The starting design is a 79-residue minibinder modelled against an archease domain-containing protein from Bacteroidota. Every binding effect described here is a computed prediction, as is every structure, and none has been measured.

Target sequence: MSQSELNDPIQTRSVISSKFIEPGFEYWFTNHEHIRSPFPSVIRNALKERTSIIFFEWIDGMKESELKAMKEDEFAEMFETILFNEALKLVDDEDQQLTISYPFLPRLGDQVNHSQHGKGHICSRKEIVSKENKKLFELSVLSQETGQTWATQFELLD

Starting design: MKTLRWLLKKLEDPEIKELHEKVKNMSYEEAIEYLRKYAKEHPEKAIIVGFLAYNIFKQGPDYLMILLKDGTEIKMPLN

The binder's first helix lies against the target's Trp28, Phe104 and Leu157, while its fourth helix meets target Phe104, Leu105 and Phe154. Its second strand pairs, backbone to backbone, with the target strand bearing Gln111 and Asn113, and its tail reaches the target loop from Asn31 to Arg36. Each step makes mutations in the best binder so far, the parent sequence, and is compared with it.

Step 1, E73R/P77R, ranks lower than the start. Binder Arg73 keeps the backbone hydrogen bond to target Asn113. Binder Arg77 gains one to target Arg36, but brings two positive charges together, a plausible cost. Binder Trp6 also loses touch with target Phe104 and Leu157.

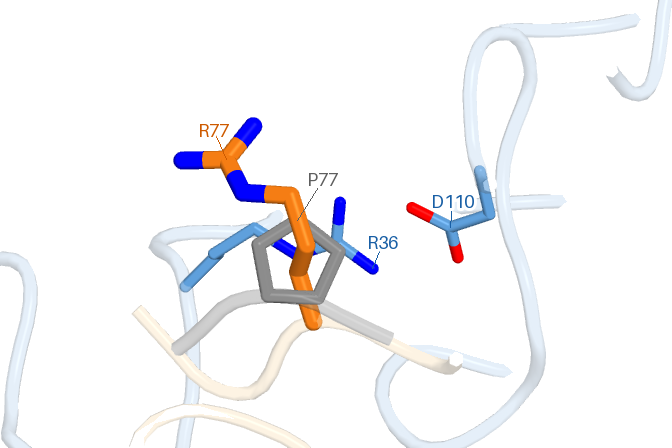
P77R beside target Arg36 and Asp110, with the old side chain gray, the new one orange and target residues blue. Here and below, any dashes link polar atoms that lie close in one sampled model; some don't hold up in repeat predictions, and the text doesn't count them.

In step 2, E44K/E73L is predicted to impair binding severely. Binder Glu44 had rested against target Leu157, and binder Glu73 had paired with target Asn113. The variant cannot be placed reliably, so there are no new contacts to explain the loss.

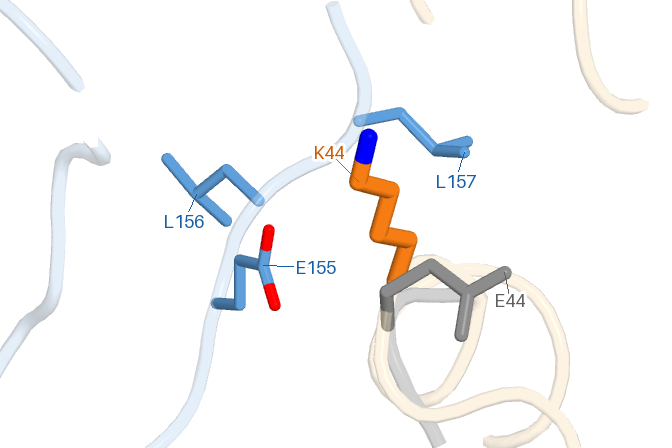
E44K with target Glu155, Leu156 and Leu157.

T3S/F51Y/N55D, step 3, comes out ahead in the prediction. Binder Tyr51 keeps the phenylalanine's contact with target Phe104 and adds hydrogen bonds to the backbone of target His34 and Phe104. A hydroxyl satisfying backbone groups beside a hydrophobic patch is a likely benefit, though it is not tested alone. Binder Ser3 gives up the threonine's contact with target Phe84, and Asp55 has no lasting partner on the target. All three mutations enter the parent sequence.

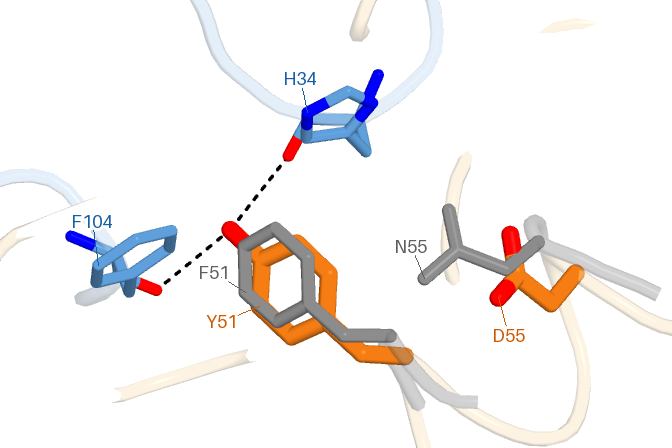
F51Y and N55D with target His34 and Phe104.

Step 4, K58Y/M76R, ranks far lower. In the parent, binder Lys58 only grazes target Glu33, while binder Met76 lies on target Leu105 and Pro106. No dependable complex emerges, and the two mutations cannot be judged separately.

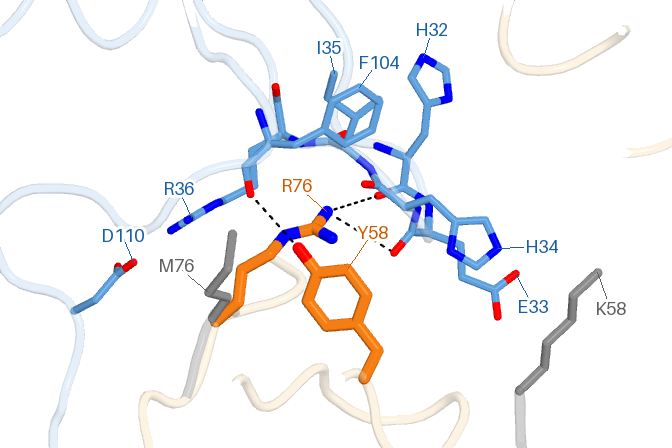
M76R and K58Y with target residues His32 to Arg36, Phe104 and Asp110.

Predicted affinity is lower for step 5, E44L/Y51H/L78T. Binder His51 still touches target Phe104 but makes neither of the tyrosine's hydrogen bonds, perhaps because it is too short. Binder Leu44 only brushes target Glu155 and Leu157, and binder Thr78 loses the leucine's contact with target His34. Any of these losses could contribute.

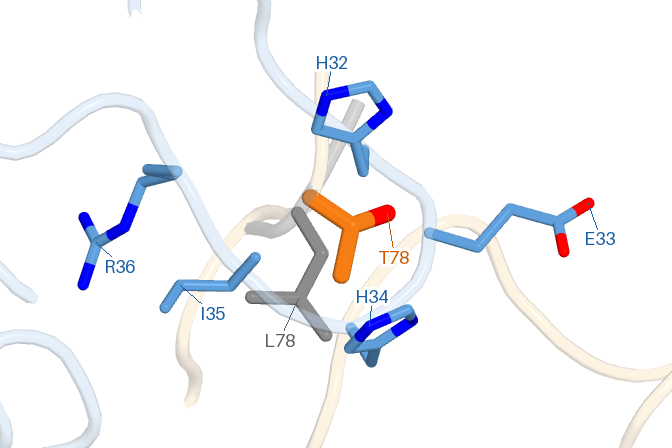
L78T with target residues His32 to Arg36.

With E44L/M76L, step 6 falls far behind in the prediction. The parent's contacts here are binder Glu44 with target Glu155 and Leu157, and binder Met76 with target Leu105 and Pro106. The variant has no trustworthy placement, and why a swap as mild as methionine to leucine accompanies this is unclear.

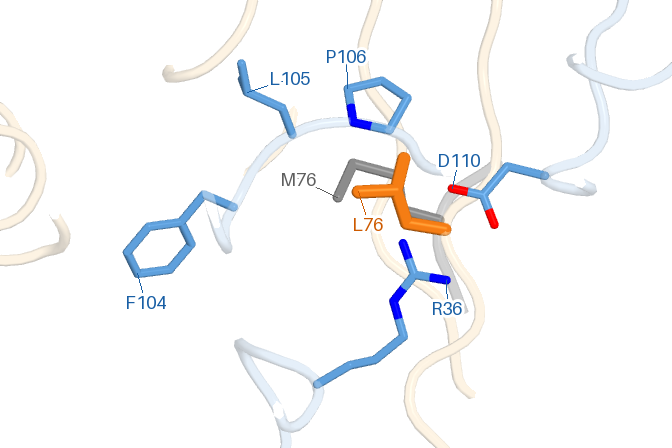
M76L with target Arg36, Phe104, Leu105, Pro106 and Asp110.

Step 7, L4I/L67F, is predicted to improve binding greatly. Binder Ile4 stays on target Trp28 but leaves Tyr27, and binder position 67 has no regular target contact before or after. Elsewhere, binder Lys10 and Ile48 gain contact with target Leu157, and binder Glu44 no longer crowds the negative charge of target Glu155. The binder may be seated better, but the local contacts do not explain so large a gain. Both mutations are carried forward.

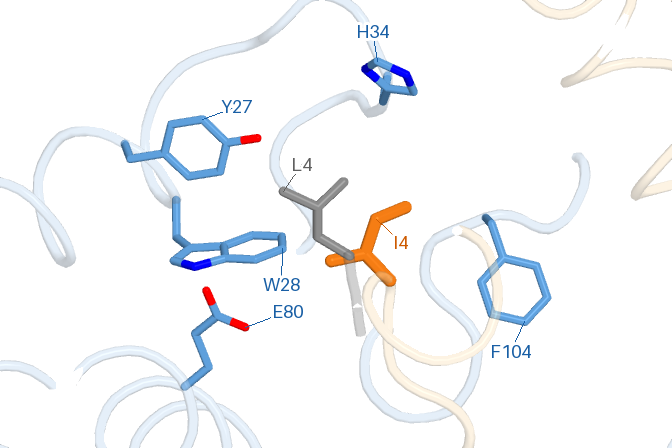
L4I with target Tyr27, Trp28, His34, Glu80 and Phe104.

K17R/A53Q/Y54L/P61I ranks higher in step 8. Of these binder positions, only 54 consistently touches the target. Tyr54 had hydrogen-bonded to the backbone of target Glu33, whereas Leu54 rests against target His34. The gain could come from this nonpolar contact or from effects of the other mutations on the binder's own fold. This variant becomes the parent sequence.

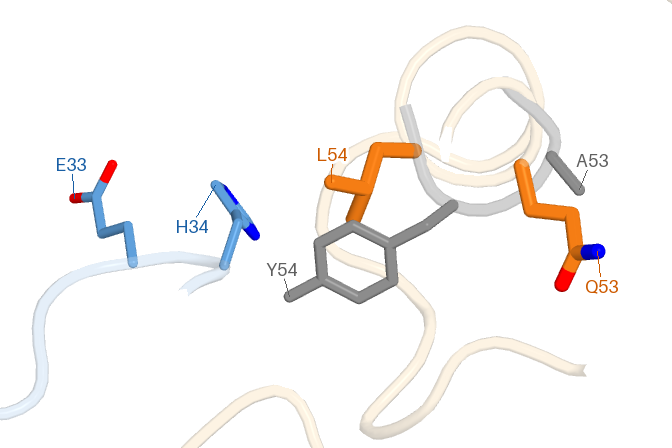
Y54L and A53Q with target Glu33 and His34.

Step 9, R5F/E44K, leaves predicted binding about the same. Binder Phe5 trades the arginine's salt bridges with target Asp73 and Glu80 for nonpolar contact along the same helix. Binder Lys44 forms a salt bridge with target Glu155, which the parent's Glu44 again sits near, but loses a backbone hydrogen bond to target Leu157. Gains and losses may cancel, and the parent stays.

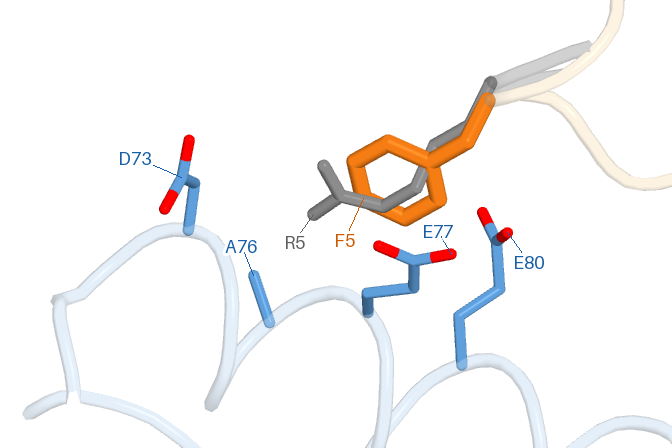
R5F with target Asp73, Ala76, Glu77 and Glu80.

In step 10, K10P/E44K/P77K comes out behind in the prediction. Binder Lys44 again pairs with target Glu155. However, binder Pro10 lacks the lysine's hydrogen bond to the backbone of target Asp158, and proline may strain the helix. Binder Lys77 hardly reaches target Arg36, and binder Lys2 loses its backbone pairing with target Ser101.

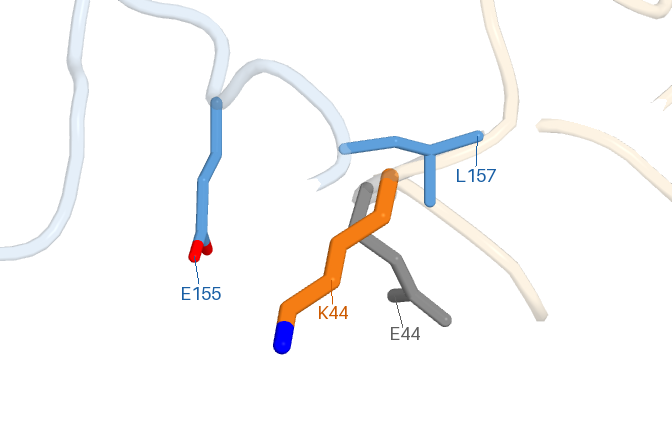
E44K with target Glu155 and Leu157.

Predicted affinity is much lower with step 11, R5K/K10G/E44I. Binder Lys5 forms a salt bridge with target Glu77 in place of those with Asp73 and Glu80. Binder Gly10 loses target Leu157 and Asp158, and binder Ile44 touches Leu157 without the backbone hydrogen bond. Together these changes probably loosen the hold on the target's C-terminus.

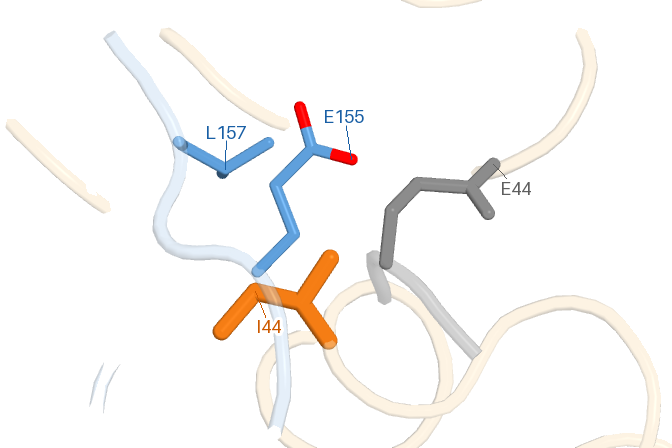
E44I with target Glu155 and Leu157, the old binder laid onto the new pose.

Step 12, M1A/I74E/M76K/P77D, ranks far lower. The binder sits differently, with Ala1 at target Asp158, whereas Met1 had touched Phe84 and Ser101. Binder positions 74, 76 and 77 all lose their partners, among them target Leu105, Pro106 and Val112. Charging so much of a face that covered hydrophobic residues is a likely cause.

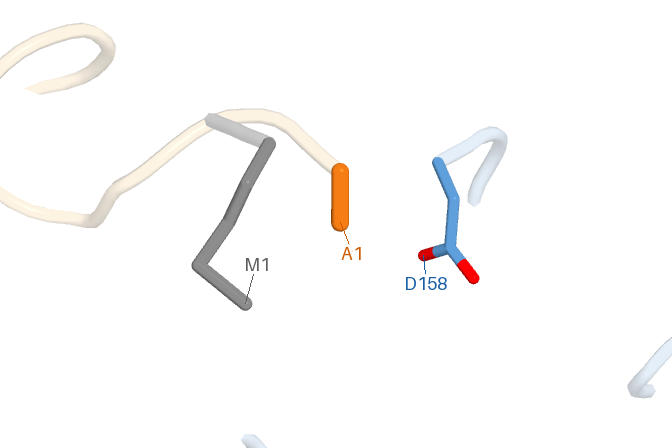
M1A with target Asp158, the old binder laid onto the new pose.

L7F/K10A/Y51F/L68A, step 13, is predicted to impair binding. Binder Phe7 keeps the leucine's contact with target Phe104, and binder Phe51 touches that ring but cannot hydrogen-bond to its backbone. Binder Ala10 no longer reaches target Leu157 or Asp158, and binder Ala68 loses target Thr152. The result fits a role for the tyrosine hydroxyl without isolating it.

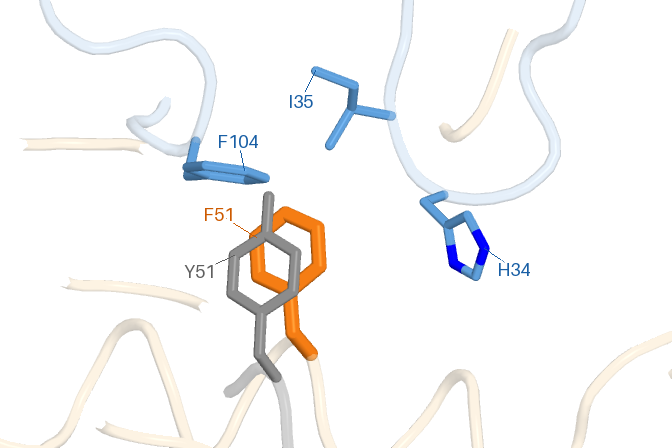
Y51F with target His34, Ile35 and Phe104.

For step 14, P43A/M76R, the ranking is essentially unchanged. Binder position 43 only skims target Glu155 either way. Binder Arg76 leaves target Leu105 and Pro106 and hydrogen-bonds to the backbone of target Glu33, despite the nearby charge of target Arg36. Binder Ile66 picks up Pro106, perhaps compensating. Arginine is thus tolerated here in this parent, which cautions against blaming it alone for step 4.

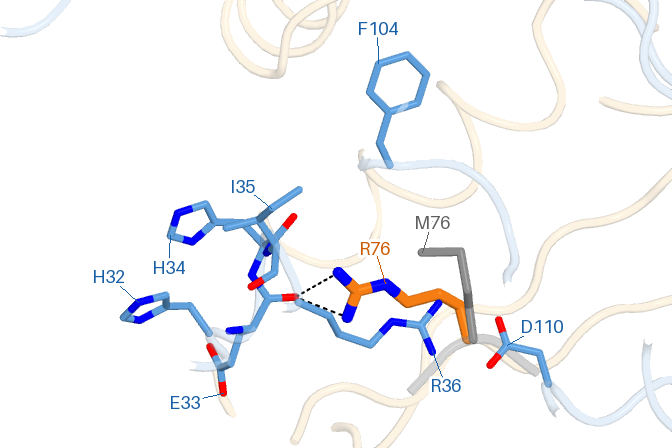
M76R with target residues His32 to Arg36, Phe104 and Asp110.

Step 15, R5H/W6I/Q59H, comes out level in the prediction. Binder His5 loses the arginine's salt bridges, and binder Ile6 retains only target Leu157 from the tryptophan's broad footprint. New hydrogen bonds, from binder His59 to target Glu33 and from binder Ser3 to target Ser101, may offset this.

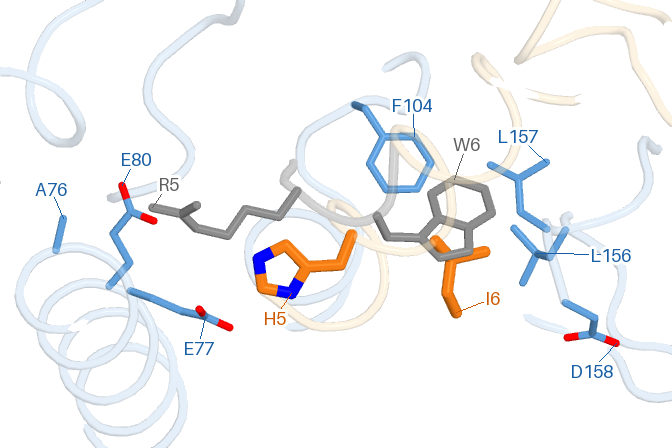
W6I and R5H with target Glu77, Glu80, Phe104 and Leu156 to Asp158.

Q59N/M76V makes no clear difference to predicted affinity in step 16. Binder Asn59 just brushes target Glu33, and the shorter Val76 keeps target Pro106 while releasing Leu105. The methionine's full reach appears dispensable, though the parent is retained.

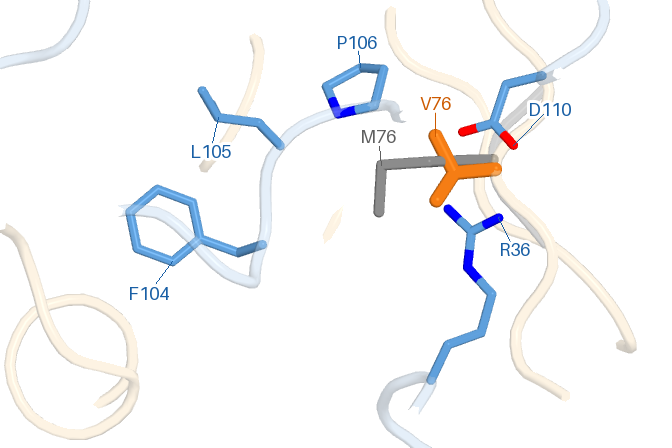
M76V with target Arg36, Phe104, Leu105, Pro106 and Asp110.

Step 17, I4L/Q53L, ranks lower. In the current parent, binder Ile4 nestles among target Trp28, Ile35, Pro103 and Phe104, but leucine keeps only Trp28. Binder position 53 stays off the interface. Together with step 7, this suggests that isoleucine's branching near the backbone suits the pocket, although each comparison includes another mutation.

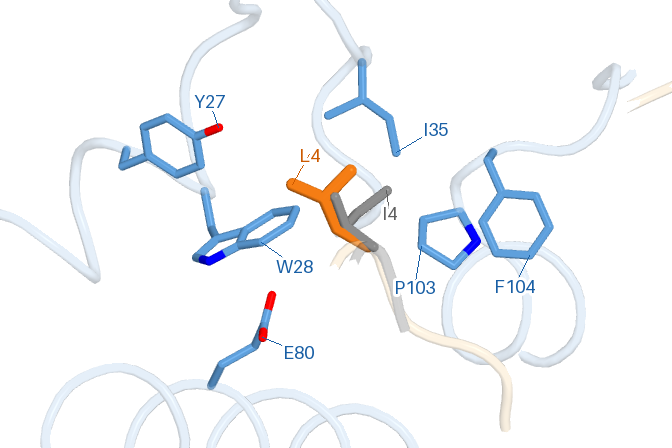
I4L with target Tyr27, Trp28, Ile35, Glu80, Pro103 and Phe104.

In step 18, L68F/D70E/E73R/K75N lands far behind in the prediction. The parent's Leu68 covers target Thr152 and Phe154, its Asp70 hydrogen-bonds to Thr152, and its Glu73 and Lys75 pair with the target strand. The variant yields no reliable complex, so disruption of this hairpin is only a possibility.

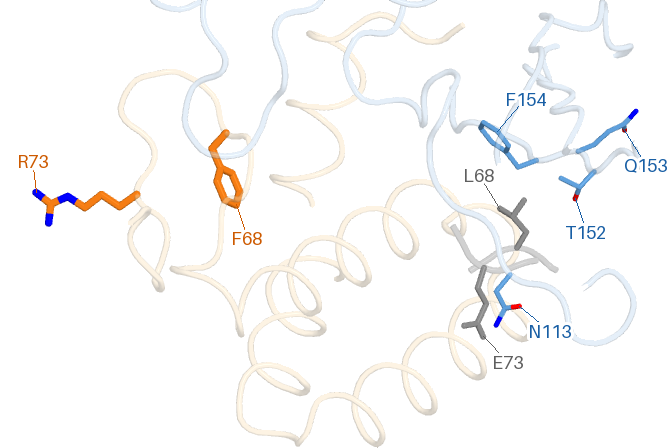
L68F and E73R with target Asn113 and Thr152 to Phe154, the variant laid onto the earlier design's pose.

Step 19, I47L/E73W/M76V/L78Y, has much lower predicted affinity. Binder Ile47 had spanned target Phe104, Leu105, Pro106, Phe154 and Leu156, while Leu47 meets only Leu105 and Leu157. Binder Trp73 pairs with target Ser115 instead of Asn113, suggesting a slipped strand. Binder Tyr78 gains contact with target Glu33 and His34, and binder Val76 keeps Pro106. Since that valine was tolerated in step 16, the changes at 47 and 73 are likelier causes.

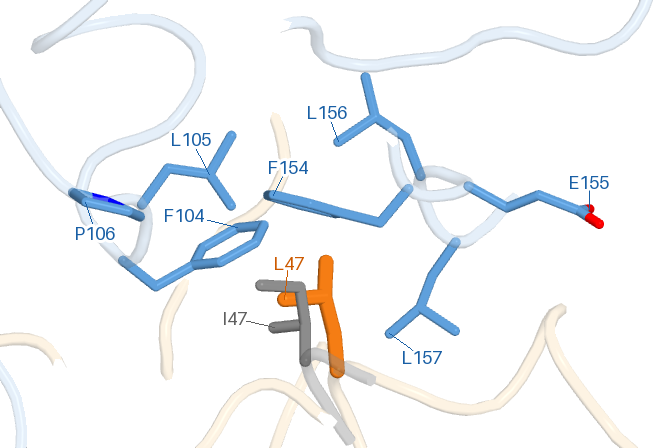
I47L with target Phe104 to Pro106 and Phe154 to Leu157.

The best design is the one from step 8, carrying T3S/L4I/K17R/F51Y/A53Q/Y54L/N55D/P61I/L67F. It ranks far higher than the start, and its interface is predicted with confidence.

Final design: MKSIRWLLKKLEDPEIRELHEKVKNMSYEEAIEYLRKYAKEHPEKAIIVGYLQLDIFKQGIDYLMIFLKDGTEIKMPLN

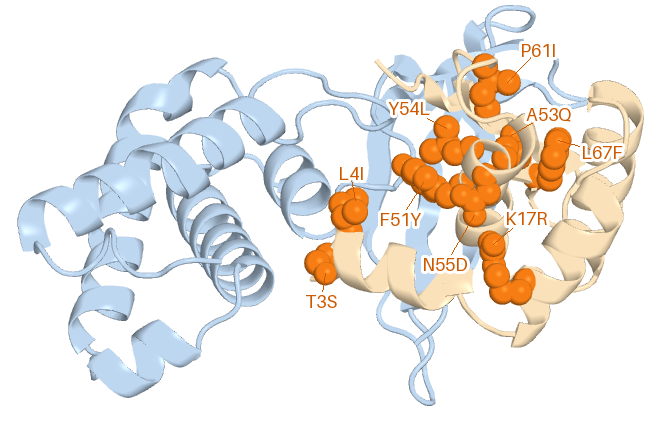
The whole final complex, with the target pale blue, the binder pale orange and side chains that differ from the start as orange spheres.

The predictions favor hydrophobic cover for the target's Phe104 to Pro106, Trp28 and Phe154. On the binder, that means isoleucine at 4 and 47, tyrosine at 51 to combine ring contact with a backbone hydrogen bond, and leucine at 54 and 68. They also favor keeping binder Lys10 against the target's C-terminus, and the strand around binder Ile74 paired with target Gln111 and Asn113. Binder positions 5, 6, 44 and 76 accept some alternatives, and a salt bridge from 44 brings no evident net gain. Although these changes were only tested in combination, the predictions argue against leucine at 4 or 47, removing the hydroxyl at 51, shortening Lys10, replacing Glu73, and putting charges at 74 or 77.